The binder covers a largely helical face of its target, a PIN domain ribonuclease of the VapC toxin family from Streptomycetaceae. The middle of this surface is hydrophobic, and its rim carries several arginines, a histidine and a few acidic side chains.

Target sequence: MLADGADRFLIDASAAARVHRAAALEKWAPVLRQGRVGMCEATRVQLLRSARSADEYDRLADGFASLYGRYGVTEEAWTRARALQRNLVRAGCHRSAGVAGLLVAVTALDHRLTLLHYDRGFETIAQHTELKTRWLAEPGSLG

Starting minibinder, 73 residues: MSEEQKDTFLKLIPEFLGDMNIVDPFSKGELSEEEAEEAREFIKEYFAPKLEENGLSDSLLDLLDFFYKASNQ

In silico complex, binder last:
């Protein structure tokens, strides 16, 4: 089901690495085309580590910037990410999220975006927050 | 990118991946790793003018390659 015209999304690394797959692309291409998907700077840095040269790094960064809206990481996001992590520790599920995942989750919360992902850890985070989430595709269908 | 440019780019994704994936069976038994890399670079060079004629930045070629690598790690 496509989101209605009001929903805006923040894509994480797990979904960004899979959105090109046929079933996912068919579903999400209209939303991408409309400019309704952004990417957090934490996610951008996470994905750019795949680059094998400075030139490749720069061109790939430009490619992501052309496709996705940009969301920065604030000092408040770090504070909120630590608070979130502490709550996950209390709940016994802190290994569900790494640094980038925490930052992406709090960024989505701060901007009232729906987190577009392919990582069960974000569903765990959503159980403890008001985070809105959407699976890129049926869990397991893309590996 | 404009909405039309994004639409054009998104349609190039499966075309690019299809061409790159043709090389993969050859590399597993018939091509050295170096020869397979050269074939893939040729495909990338083939797609550069497709981006240009549609007003799309050359940097999108690196995004296409990212998608290919994400599928084949």
């Amino acid at each position: 089901m496509l989101a209605d015209g009001a929903d805006r999304f923040l894509i994480d690394a797990s979904a960004a690495a899979r959105v090109h797959r046929a079933a996912a692309l068919e579903k999400w291409a209209p939303v991408l085309r409309q400019g309704r998907v952004g990417m957090c700077e934490a996610t951008r840095v996470q994905l750019l580590r795949s680059a094998r040269s400075a030139d490749e790094y720069d061109r790939l960064a430009d490619g992501f910037a052309s496709l996705y809206g940009r969301y920065g990481v604030t000092e408040e996001a770090w504070t909120r990410a630590r608070a979130l992590q502490r709550n996950l520790v209390r709940a016994g599920c802190h290994r569900s999220a790494g640094v980038a995942g925490l930052l992406v989750a709090v960024t989505a919360l701060d901007h009232r975006l729906t987190l577009l992902h392919y990582d069960r850890g974000f569903e765990t985070i959503a159980q403890h927050t008001e985070l809105k989430t959407r699976w890129l595709a049926e869990p397991g269908s893309l590996g | 990118m404009s909405e039309e440019q994004k639409d054009t780019f998104l349609k190039l994704i499966p075309e690019f991946l299809g061409d790159m994936n043709i090389v993969d069976p050859f590399s597993k038994g018939e091509l050295s790793e170096e020869e397979a890399e050269e074939a893939r670079e040729f495909i990338k060079e083939y797609f550069a003018p497709k981006l240009e004629e549609n007003g799309l930045s050359d940097s999108l070629l690196d995004l296409l390659d990212f998608f290919y690598k994400a599928s084949n790690q």

Every structure here is a model, and every binding outcome is predicted from it rather than measured.

The first variant is S59N, in binder helix 3, where Ser59 rests against target Arg59. The predicted interaction suffers badly. The model cannot place this binder reliably, so no contacts explain the loss, and the starting design remains the running best.

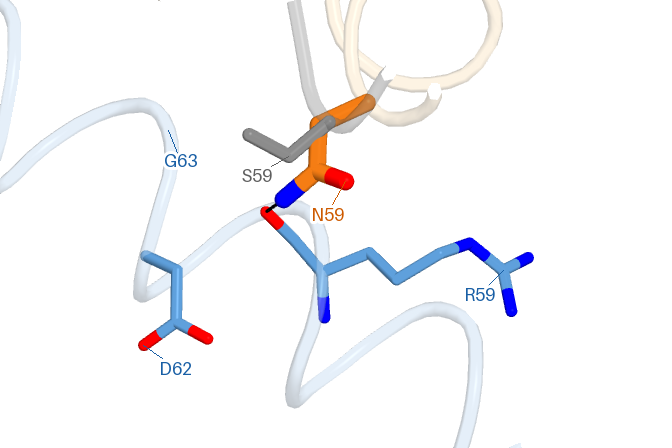
S59N beside target Arg59, Asp62 and Gly63, with the old side chain gray, the new one orange and target residues blue. Throughout, dashed lines are the polar contacts of just the one model drawn; only those that persist from model to model count as bonds in the text.

S71Q replaces a serine that hydrogen-bonds to target His20. The computed verdict is neutral for binding. The glutamine only grazes His20, suggesting that the hydrogen bond contributes little, and the serine stays.

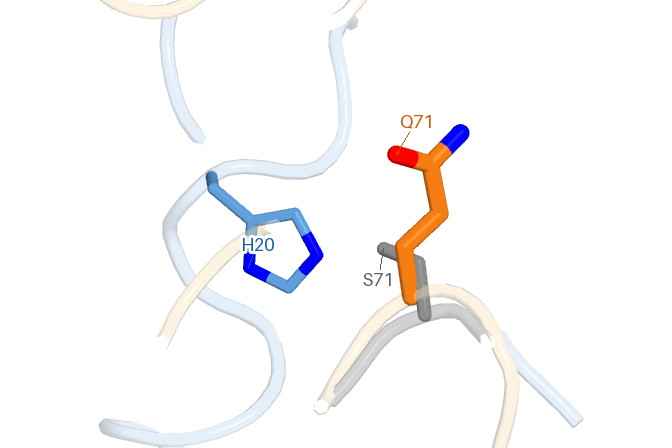
S71Q beside target His20.

In helix 1, binder Glu3 lies against target Arg33. E3Q appears inconsequential for predicted binding. The glutamine keeps that contact and also reaches target Gln34, so the charge seems dispensable, but the replacement is not kept.

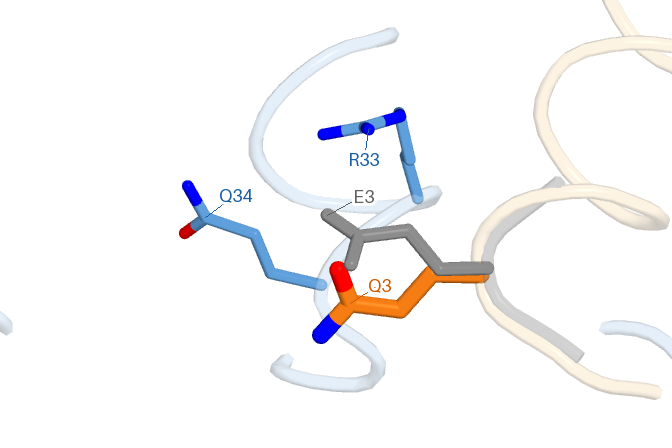
E3Q with target Arg33 and Gln34.

M1F/F67L changes binder Met1, which touches target Ser66 and Leu67, and binder Phe67, which sits against target Val19 and His20 and makes a backbone hydrogen bond to the latter. Next to the running best, this variant is predicted to bind far worse. It has no dependable pose, and the loss cannot be assigned to either replacement.

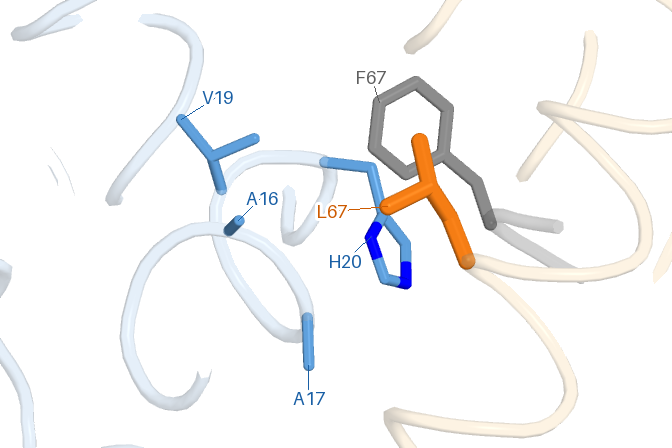
F67L among target Ala16, Ala17, Val19 and His20.

L17D/F66Y alters binder Leu17, which touches target His20, and binder Phe66, nestled among target Ala17, Leu47, Leu60 and Phe64. Introducing the pair sharply lowers predicted affinity, and no convincing complex emerges. Burying either a carboxylate or a hydroxyl could be costly, though neither is tested alone.

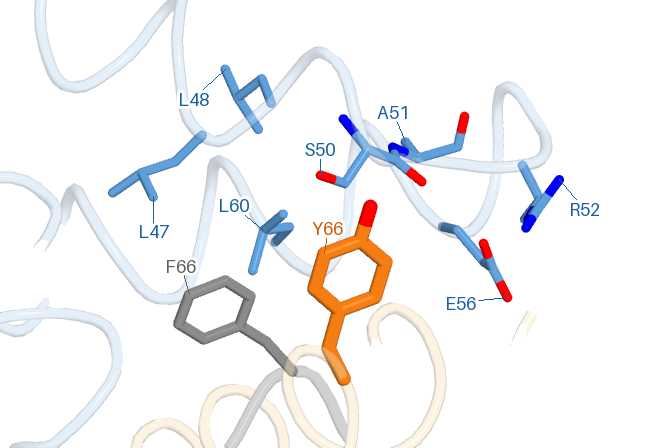
F66Y with nearby target residues, including Leu47, Glu56 and Leu60.

In F26A/K69R, binder Phe26 has no lasting contact with the target, while binder Lys69 forms a salt bridge with target Glu56 close to the like-charged Arg52. The modelled interaction benefits, and this becomes the running best. The new Arg69 lies against target Arg52, and binder Asp65 gains a salt bridge to that same arginine. A better arranged charge cluster is a plausible cause, but F26A may contribute too.

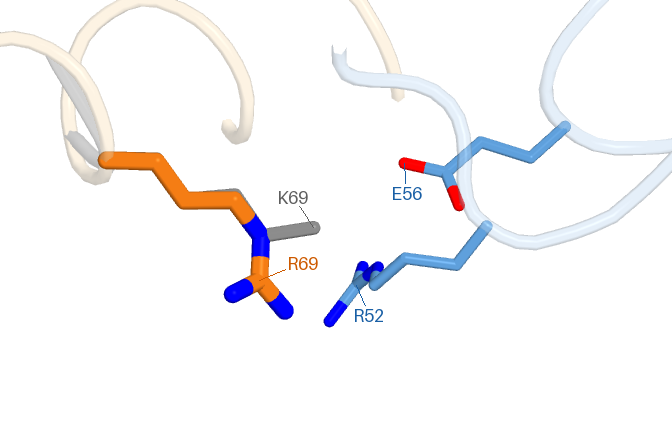
K69R with target Arg52 and Glu56.

D62L/F67L revisits binder Phe67 and replaces binder Asp62, which touches target Arg59 and Leu60, salt-bridging the arginine while sitting near acidic Glu56. The computed verdict is destabilizing for binding. Leu62 contacts all three of those target residues, and binder Asp58 picks up a bridge to Arg59. The binder's new Leu67 holds on to target His20 but loses Val19, which may be the cost, although the replacements are not separated.

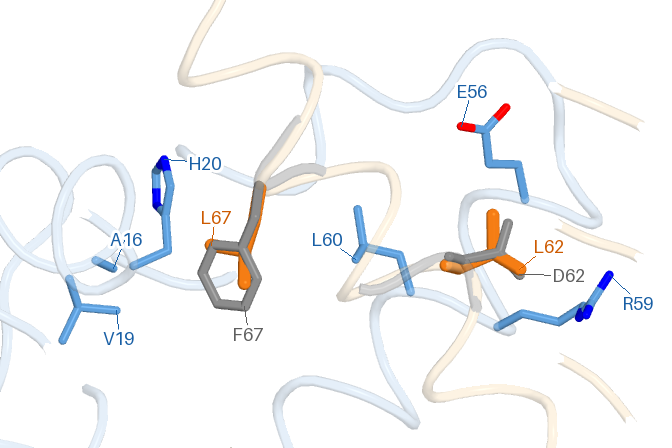
D62L/F67L with target residues including Val19, His20, Glu56, Arg59 and Leu60.

L63E/R69K restores the lysine beside target Arg52 and replaces binder Leu63, which fits against target Leu60, Gly63, Phe64 and Leu67. The pair appears severely detrimental to predicted binding, leaving no trustworthy pose. Since the starting design docks with lysine, the likelier culprit is a glutamate in a hydrophobic patch.

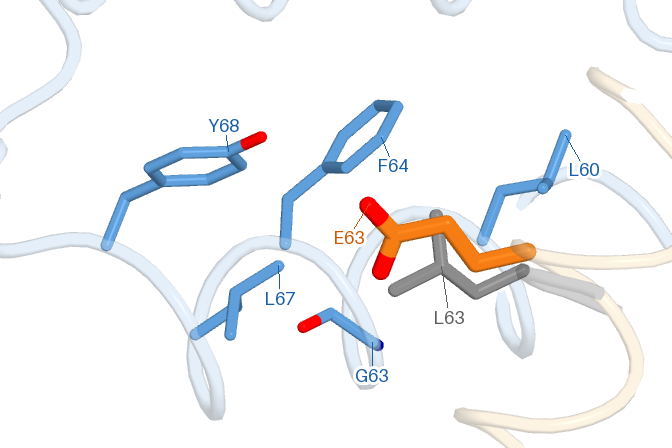
L63E among target Leu60, Gly63, Phe64, Leu67 and Tyr68.

K6L replaces a lysine that leans on target Arg33. Next to the running best, the variant is expected to bind about equally well. The leucine keeps Arg33 and reaches target Leu67, but binder Met1 loses its own contact there, perhaps an even trade. Lys6 stays.

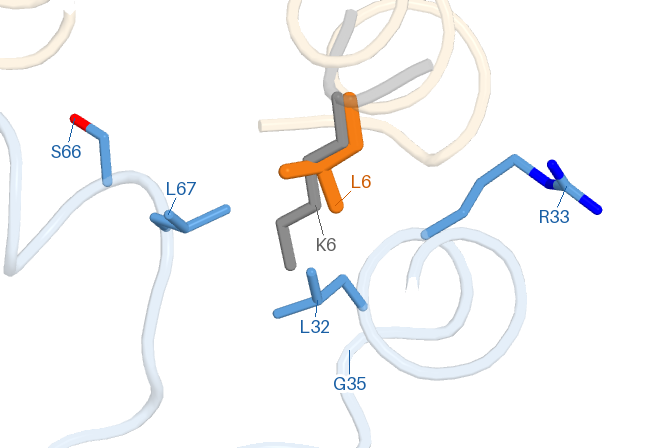
K6L near target Leu32, Arg33 and Leu67.

L63K changes only the binder leucine seated by target Leu60 and Phe64. Introducing it greatly lowers predicted affinity. The model finds no secure placement, probably because this nonpolar site cannot compensate for stripping water from a charge.

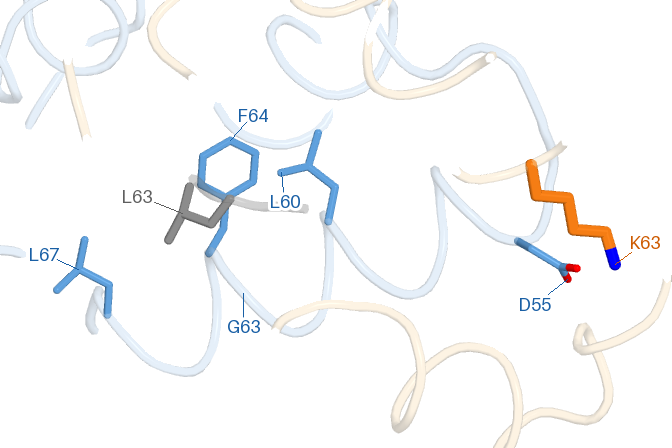
L63K, laid onto the earlier design's pose, with target Asp55, Leu60, Gly63, Phe64 and Leu67.

L63Y puts an aromatic ring against the same hydrophobic patch. The predicted interaction suffers heavily, again without a reliable pose. Tyrosine is uncharged, so the site seems to select for leucine's size and shape as well as its nonpolar character.

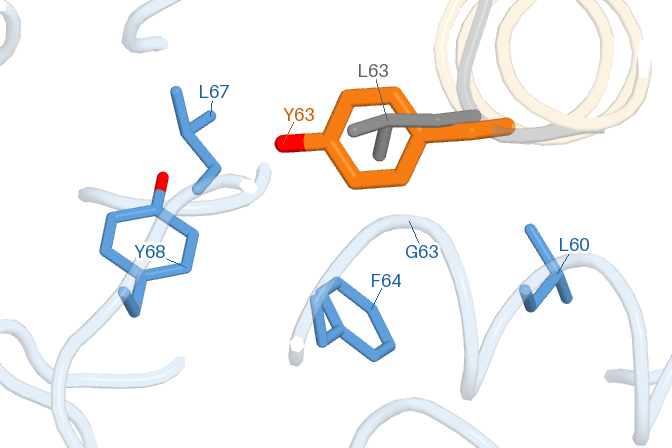
L63Y among target Leu60, Gly63, Phe64, Leu67 and Tyr68.

D65E/R69Y changes two binder neighbours of target Arg52: the aspartate that bridges to it and the arginine lying against it. The computed verdict is neutral, and neither replacement is kept. Glu65 preserves the bridge, Tyr69 only brushes Arg52, and binder Lys44 is no longer near that arginine. Lost packing and reduced repulsion may cancel.

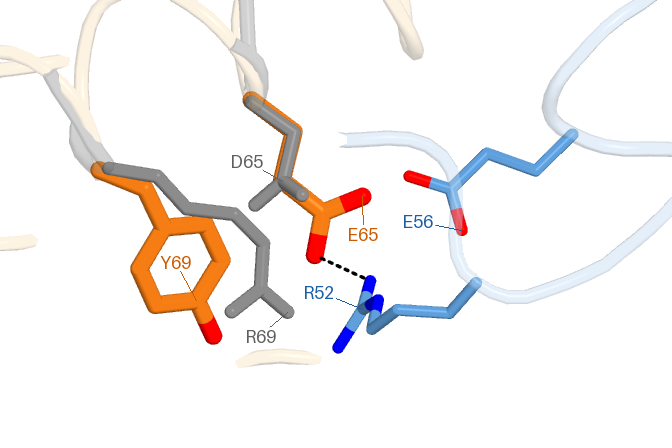
D65E/R69Y with target Arg52 and Glu56.

K6N returns to the binder lysine on target Arg33. It appears inconsequential for modelled binding and is not carried forward. The asparagine hydrogen-bonds to the backbone of target Leu32 and Arg33, binder Met1 gains a backbone hydrogen bond with target Ser66, and binder Leu60 meets target Gly63. Hydrogen bonds at the rim may merely replace those made with water.

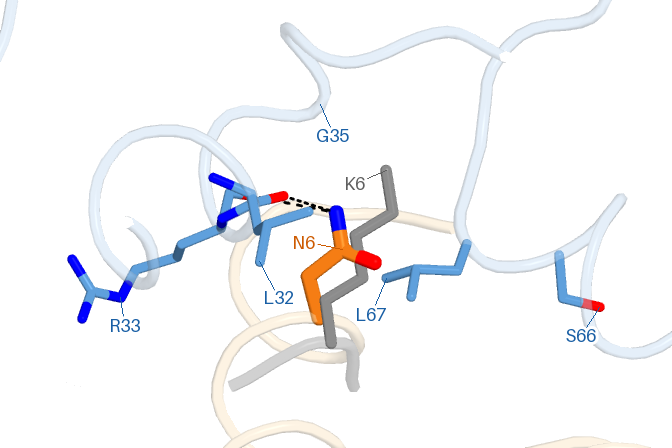
K6N near target Leu32, Arg33 and Ser66.

P14M/S59T/A70E replaces binder Pro14, which skims target Leu25, along with Ser59 on target Arg59 and Ala70 on target Ala17. Next to the running best, it is predicted to bind far worse. With no credible pose the cause is unclear, though a glutamate facing nonpolar Ala17 is one candidate.

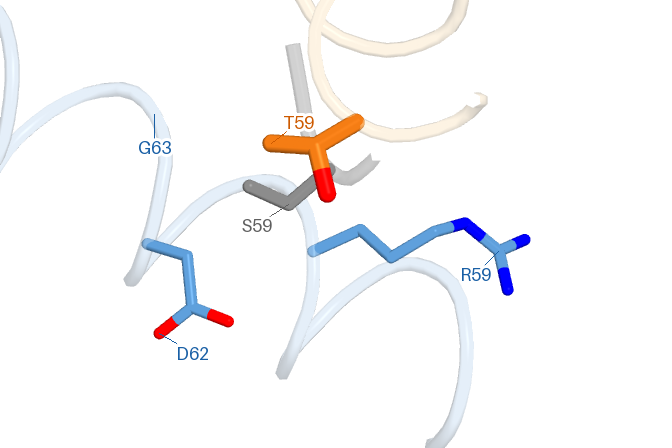
S59T with target Arg59, Asp62 and Gly63.

D62A trims the binder aspartate that bridges to target Arg59 and lies near target Glu56. Introducing it raises predicted affinity, giving a new running best. The alanine still touches target Arg59 and Leu60, so relief from repulsion and from partly burying a charge probably outweighs the lost bridge. Leucine also removed this charge, which casts further suspicion on F67L in that earlier pair.

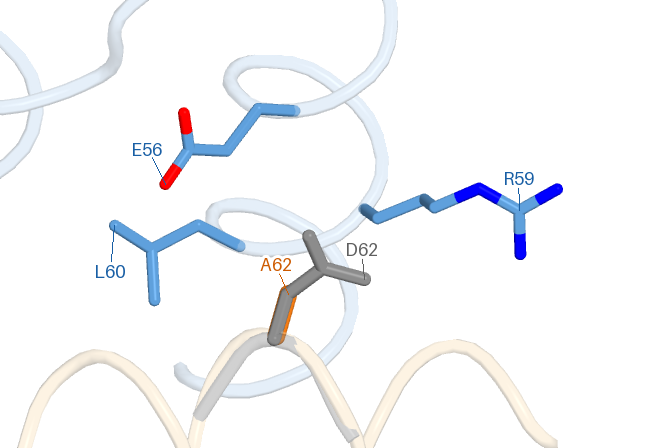
D62A with target Glu56, Arg59 and Leu60.

P25E/S59N/A70M changes binder Pro25, which has no persistent target contact, together with Ser59 against target Arg59 and Ala70 against target Ala17. The predicted interaction benefits, and all three enter the running best. Asn59 packs against and hydrogen-bonds to target Arg59 and Asp62, Met70 stays on Ala17, and binder Arg69 gains a hydrogen bond to target Ser50. These bonds may help, but no single replacement can take the credit. S59N alone did very badly in the starting design, so its effect seems to depend on context, possibly including the nearby D62A.

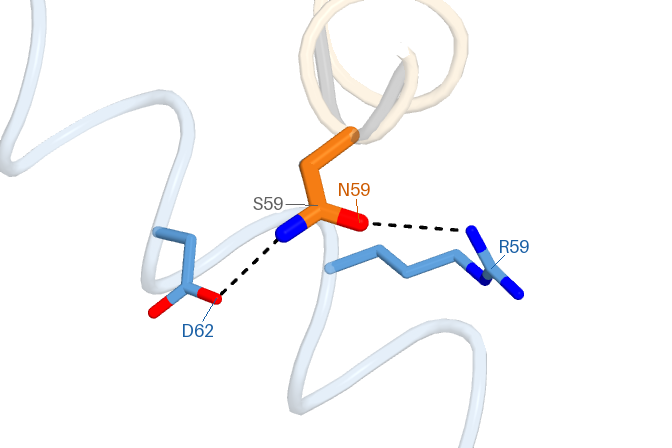
S59N with target Arg59 and Asp62.

E4K/D7E/E52K reverses the charges of binder Glu4 and Glu52, neither in steady contact with the target, and lengthens binder Asp7, which forms a salt bridge with target Arg33. The computed verdict is neutral, so the running best stands. The lysines make no lasting contact, and Glu7 touches Arg33 without the bridge, suggesting that this ion pair matters little.

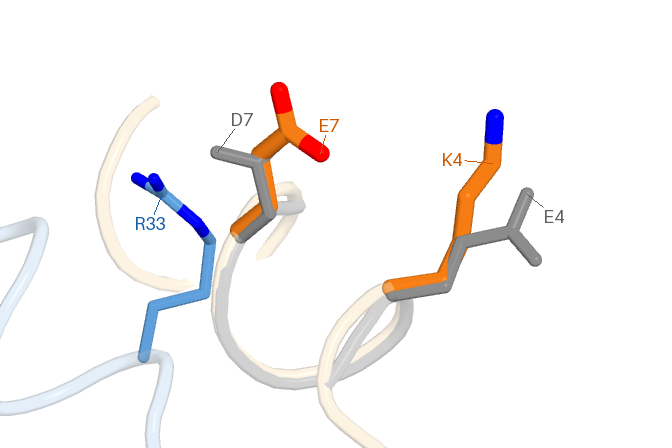
D7E and E4K with target Arg33.

The overall best design carries P25E/F26A/S59N/D62A/K69R/A70M. Its interface is modelled with confidence, and it is predicted to bind far better than the start.

Final sequence: MSEEQKDTFLKLIPEFLGDMNIVDEASKGELSEEEAEEAREFIKEYFAPKLEENGLSDNLLALLDFFYRMSNQ

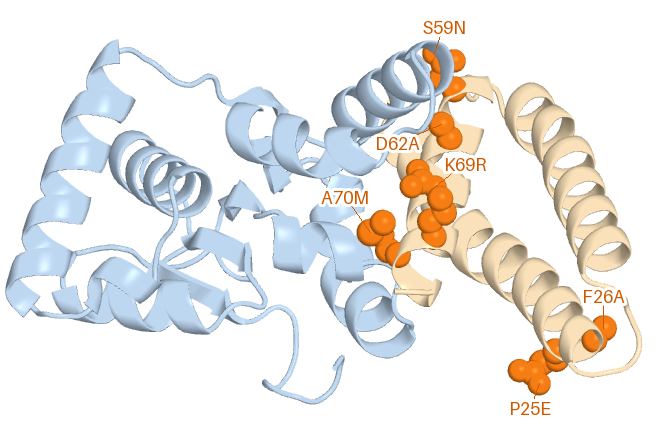
The final complex, with the target pale blue, the binder pale orange and side chains that differ from the start as orange spheres.

The predictions favor a binder whose helix 3 presents a well-fitted hydrophobic core: Leu63 and Phe66 on the patch around target Leu60 and Phe64, and Phe67 against target Val19 and His20. Charge or a bulky tyrosine at binder position 63 is the clearest thing to avoid. Both phenylalanines are also best retained, although that evidence comes from combined replacements.

Around this core, the models prefer a small, neutral residue to an aspartate at binder position 62. They also favor an acid at 65 with arginine at 69 facing target Arg52, though glutamate with tyrosine does about as well. Asparagine at 59 and methionine at 70 are supported only in the final combination, and an acid at 70 is suspect. Helix 1 adds hydrophobic contacts through Leu10, Ile13 and Leu17, while its positions 3, 6 and 7 around target Arg33 accept the replacements tried without any predicted gain.